# Reading a nanobody interface, swap by swap

Target sequence: MSKRAYIEIDKNDLPEIFEIELAGQNVYLKFDFNYVGQFYTVDLFDNNMEPIVIGEKLSYGRKLWSGLSNPLIPNVDIMPFDESLKEKTITPENLGVTVFLYLMTLENDGDYL

Starting nanobody: QVQLQESGGGLVQAGGSLRLSCAASGRTESIFLTGWFRQAPGKEREFVAAIFLDDGSTNYADSVKGRFTISRDNAKNTVYLQMNSLKPEDTAVYYCAALALDPDDYLVEYWGQGTQVTVSS

Backbone model:
């Protein structure tokens, strides 16, 4: 019935920064494109625009901030992928069209929260 | 390390119903999404429906919305596709697929072998 939540990005107006609530925590996300490496990035800031994690690369099928132990990172899984399994990478043509940054909670009982 | 087994395909007249099942075995705790796909001869495989296993949220292709229902039984590690008001254009091999994370948090796709659905007019 309901669709899975995801983070909307206007890739035609990068860099884009906005406030969002993640796991009960108000943060800012800044999305940008690295023209040298040809990939998208996201920066995470706290509610006062103080940096938490800068320069995280968006990689198809990879959770944001995987392996980081920084306690300021919201306890939510964010992963870009295409639920129709047609795409295998992130491109300027597919991000926000078929490939979405889905908000997920892999352990609903809070074992990791 | 995940195996998927489809069942429930067959021949049915237009307007009829079928229920497909996708039973998962192996490392099923790592699966977060299960979906149904179909492929008619000479055509590309197309998305039909998907369900997120944690919260049960669903998505459907426009061509099946209102006619098909995806559901889950987590206790049986099984996802179902209830297909109602079947049309000849629904004729295809139906595949289930599962998305999981491996121990290094990489996305892995698992696919079933497919089950034939044939809708006669």

The target is a cyanophage baseplate Pam3 plug gp18 domain-containing protein from Lactobacillaceae, possibly just one domain of it. Its site combines strand residues Met79, Phe81, Tyr102 and Met104 with loops bearing Arg4, Lys63, Glu83, Leu85 and Leu106, among others.

All structures and binding changes here are computed predictions, not experimental observations. Each mutant is built on and compared with the reference, the best nanobody so far. Numbering is sequential along each chain, rather than by an antibody scheme.

## 1. F32L/F52A

Problem: What happens when F32L/F52A removes aromatic rings from CDR1 and CDR2?

Solution: Predicted affinity decreases sharply. In the reference, binder Phe32 lies against target Met79, Phe81, Met104 and Leu106, and binder Phe52 against target Arg4, Phe81 and Tyr102. The mutant cannot be placed reliably. Lost hydrophobic packing is a plausible cause, though the two swaps cannot be separated.

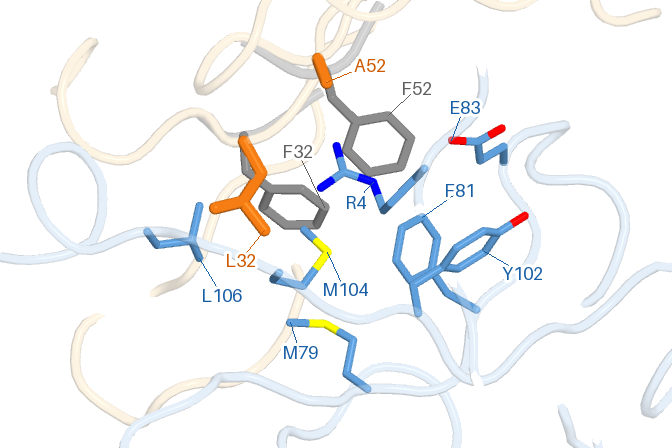
F32L/F52A near target Arg4, Phe81 and Met104, with old side chains gray, new ones orange and target residues blue. The close-ups each come from a single predicted structure, whose polar contacts are dashed; some don't hold up in repeat predictions, and the text doesn't count them.

## 2. L99S

Problem: How does L99S, a small polar replacement in CDR3, fare?

Solution: It is expected to reduce affinity. Binder Leu99 touches target Phe81 and Leu85, whereas serine reaches only Phe81. Despite some new contacts elsewhere, binder Phe52 also loses target Phe81. Serine probably covers this nonpolar patch too poorly.

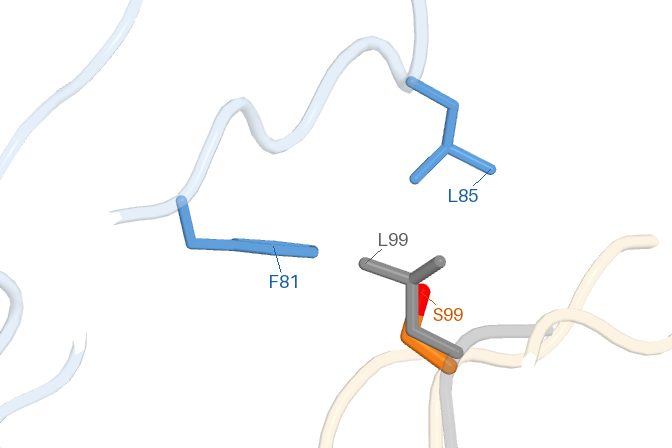
L99S beside target Phe81 and Leu85.

## 3. D105K/Y106W

Problem: What follows from D105K/Y106W, which reverses a charge and enlarges a ring in CDR3?

Solution: Predicted affinity hardly moves. Binder Asp105 forms a salt bridge with target Lys63 and a hydrogen bond to Ser66; lysine gives these up and brings like charges together. Binder Trp106 keeps tyrosine's contact with target Arg62 and adds Ser59. Either the bridge matters little or the added packing compensates.

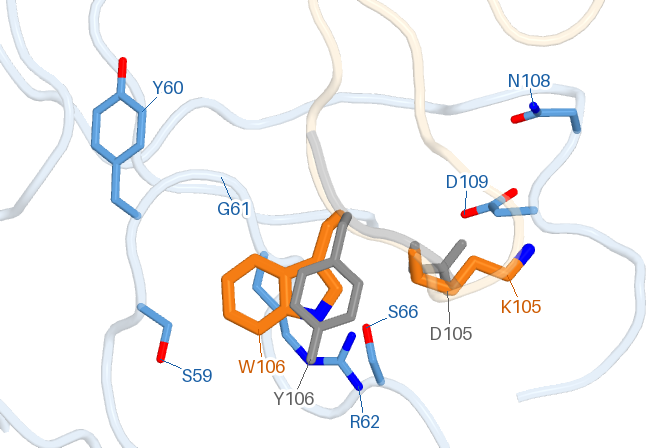
D105K/Y106W near target Ser59, Arg62 and Ser66.

## 4. F52Y

Problem: What does a single hydroxyl, added by F52Y in CDR2, do?

Solution: Predicted affinity increases, and this mutant becomes the reference. The binder's ring stays against target Arg4 and Phe81, trades Tyr102 for Met104, and now touches and hydrogen-bonds to Glu83. Tyrosine seems suited to a spot where hydrophobic surface meets a carboxylate.

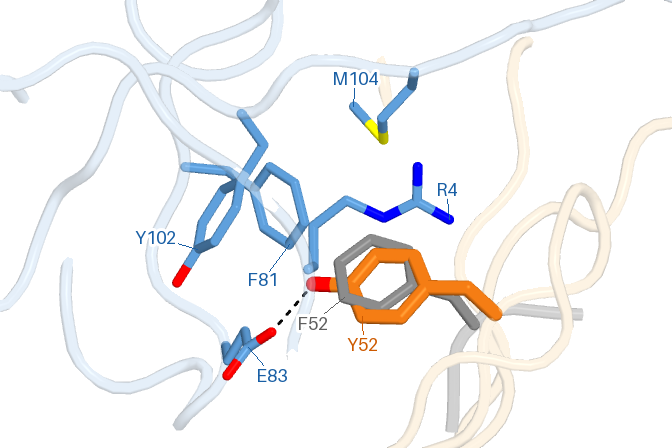
F52Y among target Arg4, Phe81, Glu83 and Met104.

## 5. D54F

Problem: How does the new reference respond to D54F, an aromatic for an acid in CDR2?

Solution: The two are comparable predicted binders. Binder Asp54 pairs with target Arg4 and hydrogen-bonds to the Thr105 backbone. Phenylalanine instead rests against target Arg4, Met104, Thr105 and Leu106, apparently an even exchange of polar bonds for packing.

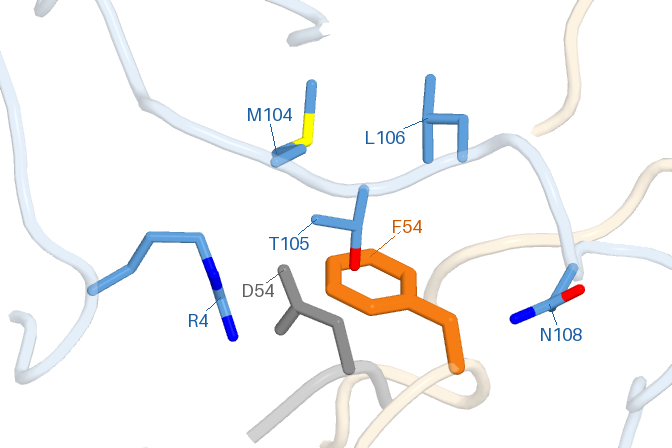
D54F near target Arg4, Met104, Thr105 and Leu106.

## 6. F32V/N59H

Problem: What comes of F32V/N59H, which pairs a smaller CDR1 residue with a CDR2 histidine?

Solution: This is a poorer predicted binder. Binder Val32 retains target Met104 and Leu106 but loses Met79 and Phe81, while binder His59 preserves asparagine's hydrogen bond to target Glu83. The missing ring is the likelier cause, though neither swap is tested alone.

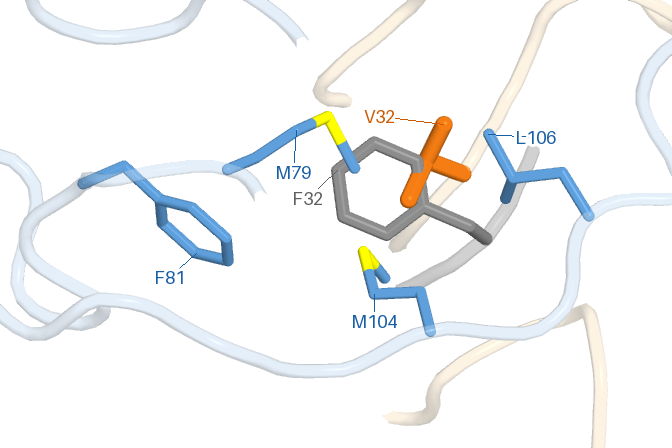
F32V facing target Met79, Phe81, Met104 and Leu106.

## 7. Y106S

Problem: What is the effect of shrinking a CDR3 tyrosine with Y106S?

Solution: Predicted affinity stays about level. Binder Tyr106 leans on target Arg62, and serine hydrogen-bonds to that arginine instead. Arginine offers both a flat face and hydrogen-bond donors, which may explain why rings and a small hydroxyl are all tolerated.

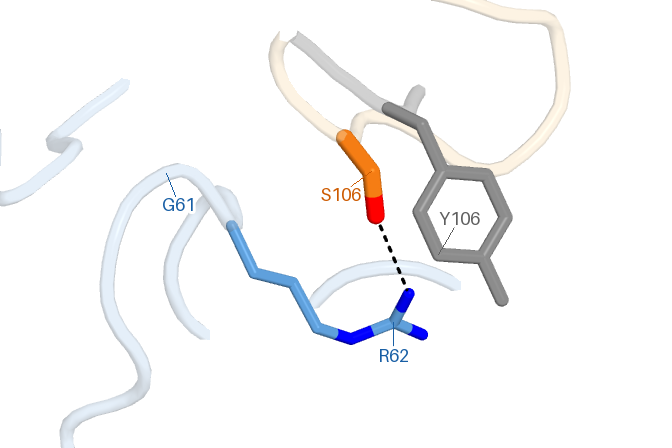
Y106S beside target Gly61 and Arg62.

## 8. E29S/L107A

Problem: How does E29S/L107A, which shortens side chains in CDR1 and CDR3, compare?

Solution: It is expected to enhance affinity, so it takes over as the reference. Binder Ser29, like the glutamate, only grazes the target, near Asp109 and now Glu107. Binder Ala107 keeps leucine's packing and backbone hydrogen bond with target Gly61 and adds Met79. Removing an acid may ease repulsion, or alanine may let CDR3 settle closer; neither swap can claim the gain alone.

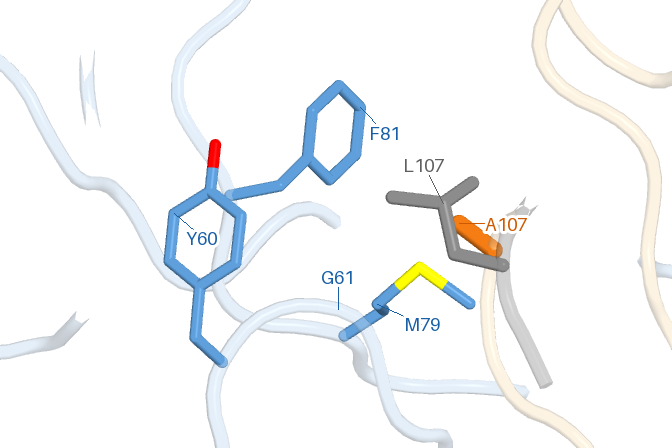
L107A near target Gly61, Met79 and Phe81.

## 9. D105G

Problem: What if D105G removes a CDR3 side chain altogether?

Solution: Little change in affinity is predicted. Binder Gly105 loses aspartate's salt bridge to target Lys63, its hydrogen bond to Ser66 and its packing on both. The backbone hydrogen bond with Lys63 survives. As the earlier lysine hinted, this acid appears dispensable.

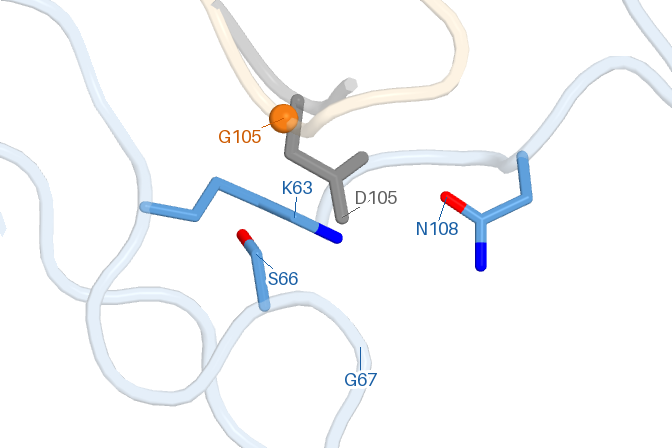
D105G beside target Lys63 and Ser66.

## 10. T58E

Problem: What does the extra CDR2 charge of T58E bring?

Solution: Predicted affinity is essentially unchanged. Binder Thr58 makes a backbone hydrogen bond with target Ser2; glutamate loses it and lies against Met1, forming no salt bridge. Chain ends are often mobile, so this bond may be worth little.

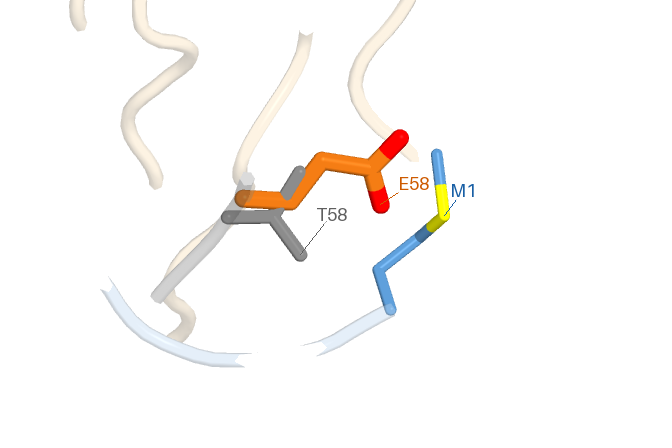
T58E next to target Met1.

## 11. S29M

Problem: How does S29M, a longer, nonpolar side chain in CDR1, perform?

Solution: It is neither a better nor a poorer predicted binder. Binder Ser29 brushes target Glu107 and Asp109, and methionine brushes only Glu107. At this fringe, there seems to be little for a hydrophobic group to cover.

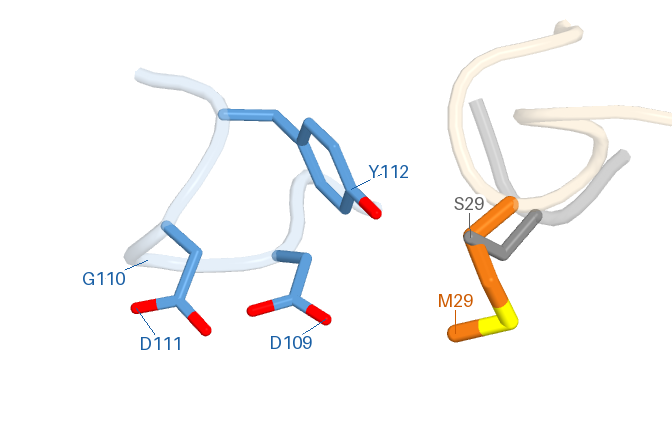
S29M near target Asp109 and Tyr112.

## 12. S29Y/D55Y

Problem: What happens when S29Y/D55Y puts tyrosines in CDR1 and CDR2?

Solution: Predicted affinity decreases. Binder Tyr29 makes only glancing contact with target Tyr112 and Leu113. Binder Tyr55 abandons aspartate's salt bridge with target Arg4, instead touching Glu107 and Asn108 and bonding to the latter's backbone. Binder Ser57 also loses its hydrogen bond to Arg4. Disruption around that arginine may be responsible, but Tyr29 cannot be excluded.

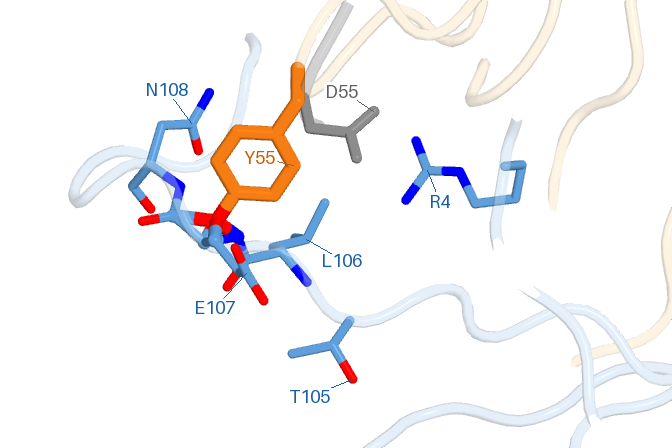
D55Y near target Arg4, Glu107 and Asn108.

## 13. L33Y/S57T

Problem: What results from L33Y/S57T, which enlarges residues in CDR1 and CDR2?

Solution: Predicted affinity holds roughly steady. Binder Leu33 touches target Phe81, whereas tyrosine meets Glu83 and Leu85 and bonds to the Glu83 backbone. Binder Thr57 replaces serine's hydrogen bond to target Arg4 with packing on Lys3 and Arg4. Gains and losses may cancel.

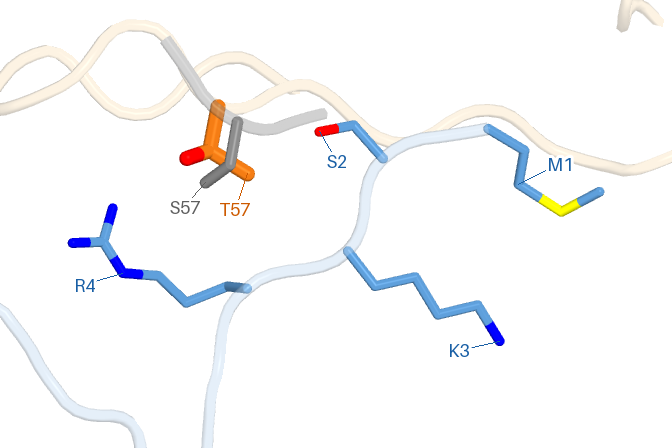
S57T beside target Lys3 and Arg4.

## 14. D54Q/L99F

Problem: How does D54Q/L99F, a neutral amide in CDR2 plus a ring in CDR3, turn out?

Solution: It is a much poorer predicted binder. Binder Gln54 still touches target Thr105 but loses aspartate's backbone bond there and its salt bridge to Arg4. Binder Phe99 keeps leucine's partners, target Phe81 and Leu85, yet binder Tyr52 parts from Phe81. Since D54F was tolerated, the lost charge alone is an unlikely explanation. The ring at 99 may crowd the interface, or glutamine may lack phenylalanine's compensating packing.

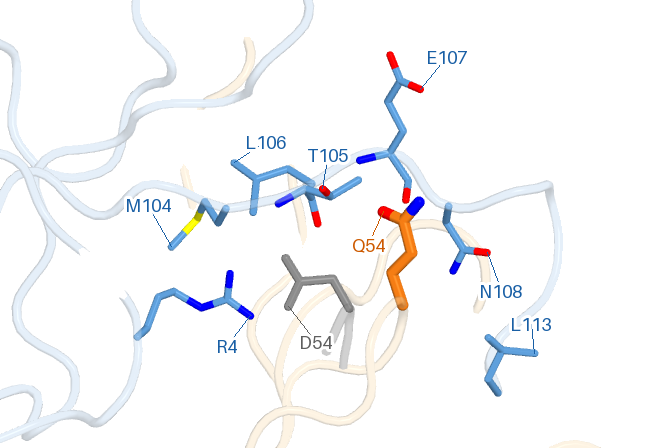
D54Q near target Arg4 and Thr105.

## 15. L101R/D105S

Problem: What follows when L101R/D105S makes CDR3 more positive?

Solution: A large decrease in affinity is predicted. Binder Leu101 nestles against target Lys63 and Leu106. Arginine loses this packing and puts its charge near Lys63, although it gains a salt bridge with Asp77 and a bond to the Thr105 backbone. Binder Ser105 loses the Lys63 salt bridge but still bonds to target Ser66. Because position 105 tolerates even glycine, Arg101 is the main suspect.

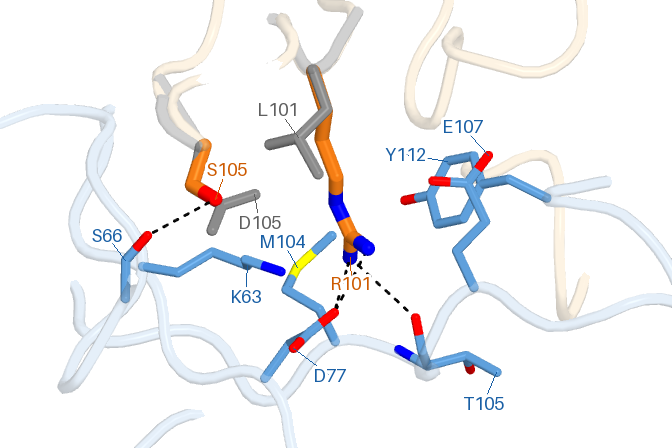
L101R/D105S near target Lys63, Ser66, Asp77 and Thr105.

## 16. S57Q/L99S

Problem: What does serine at 99 do alongside a CDR2 glutamine, in S57Q/L99S?

Solution: The pair is expected to reduce affinity. Binder Gln57 bonds to the backbone of target Arg4, the residue serine also engaged. Binder Ser99 again loses target Leu85, and the ring at binder position 52 again leaves Phe81. This echoes L99S alone, suggesting the missing leucine is sufficient explanation.

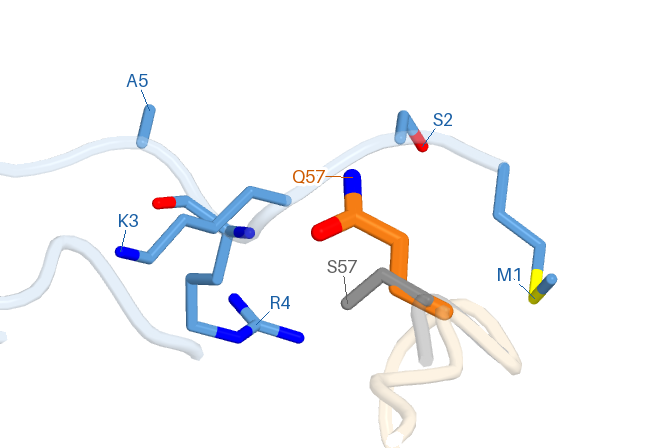
S57Q beside target Lys3 and Arg4.

## 17. Y52W

Problem: How does the larger CDR2 ring of Y52W compare?

Solution: Predicted affinity is about the same. Binder Trp52 retains target Arg4, Phe81 and Met104, trades packing on Glu83 for Tyr102, and still hydrogen-bonds to Glu83. Tryptophan and tyrosine both combine a ring with a donor, which supports that reading of position 52.

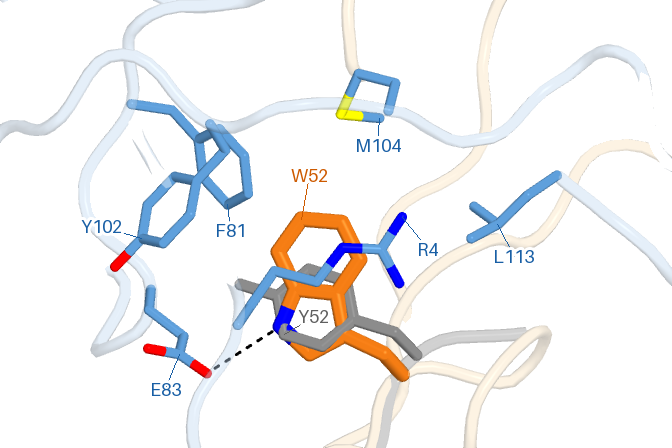
Y52W among target Arg4, Phe81, Glu83, Tyr102 and Met104.

## 18. G56N

Problem: What happens when G56N gives a CDR2 glycine a side chain?

Solution: No appreciable change in affinity is expected. Binder Gly56 only skims target Met1, and asparagine finds no lasting partner. Both glycine and asparagine suit tight turns, which may help explain the tolerance.

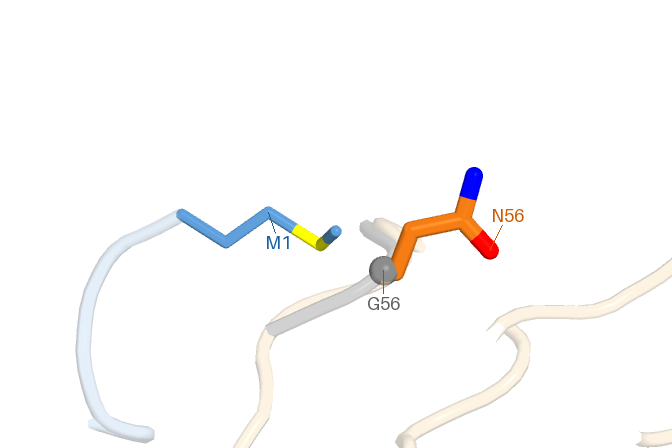
G56N near target Met1.

## What the target wants

The best design overall is E29S/F52Y/L107A, a better predicted binder than the start, with a confidently modelled interface.

Final nanobody: QVQLQESGGGLVQAGGSLRLSCAASGRTSSIFLTGWFRQAPGKEREFVAAIYLDDGSTNYADSVKGRFTISRDNAKNTVYLQMNSLKPEDTAVYYCAALALDPDDYAVEYWGQGTQVTVSS

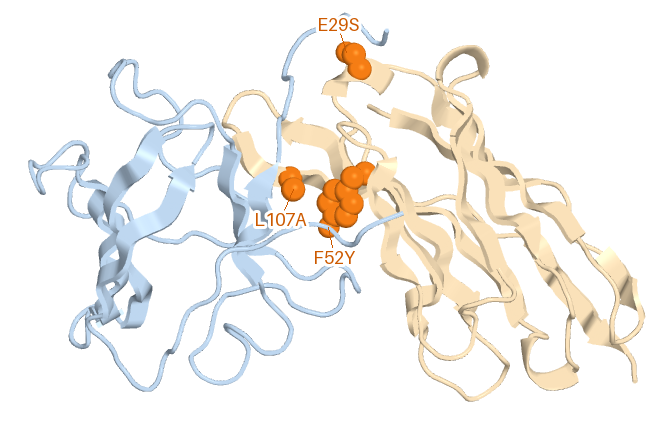
The final complex, with the target pale blue, the binder pale orange and side chains that differ from the start as orange spheres.

The predictions favor hydrophobic cover for target Met79, Phe81, Leu85, Met104 and Leu106, supplied by binder Phe32, Leu99 and Leu101. At binder position 52 they favor an aromatic that can hydrogen-bond to target Glu83, either tyrosine or tryptophan. Ala107 is favored together with Ser29, though their separate contributions are unknown.

Around target Arg4, the predictions support keeping binder Asp55, while position 54 accepts aspartate or phenylalanine. Binder positions 56, 58, 105 and 106 tolerate the replacements tried singly, so even a salt bridge can be expendable.

They argue against serine at 99 and, on evidence from paired swaps only, against shrinking Phe32, stripping the ring from 52, or placing phenylalanine at 99 or arginine at 101.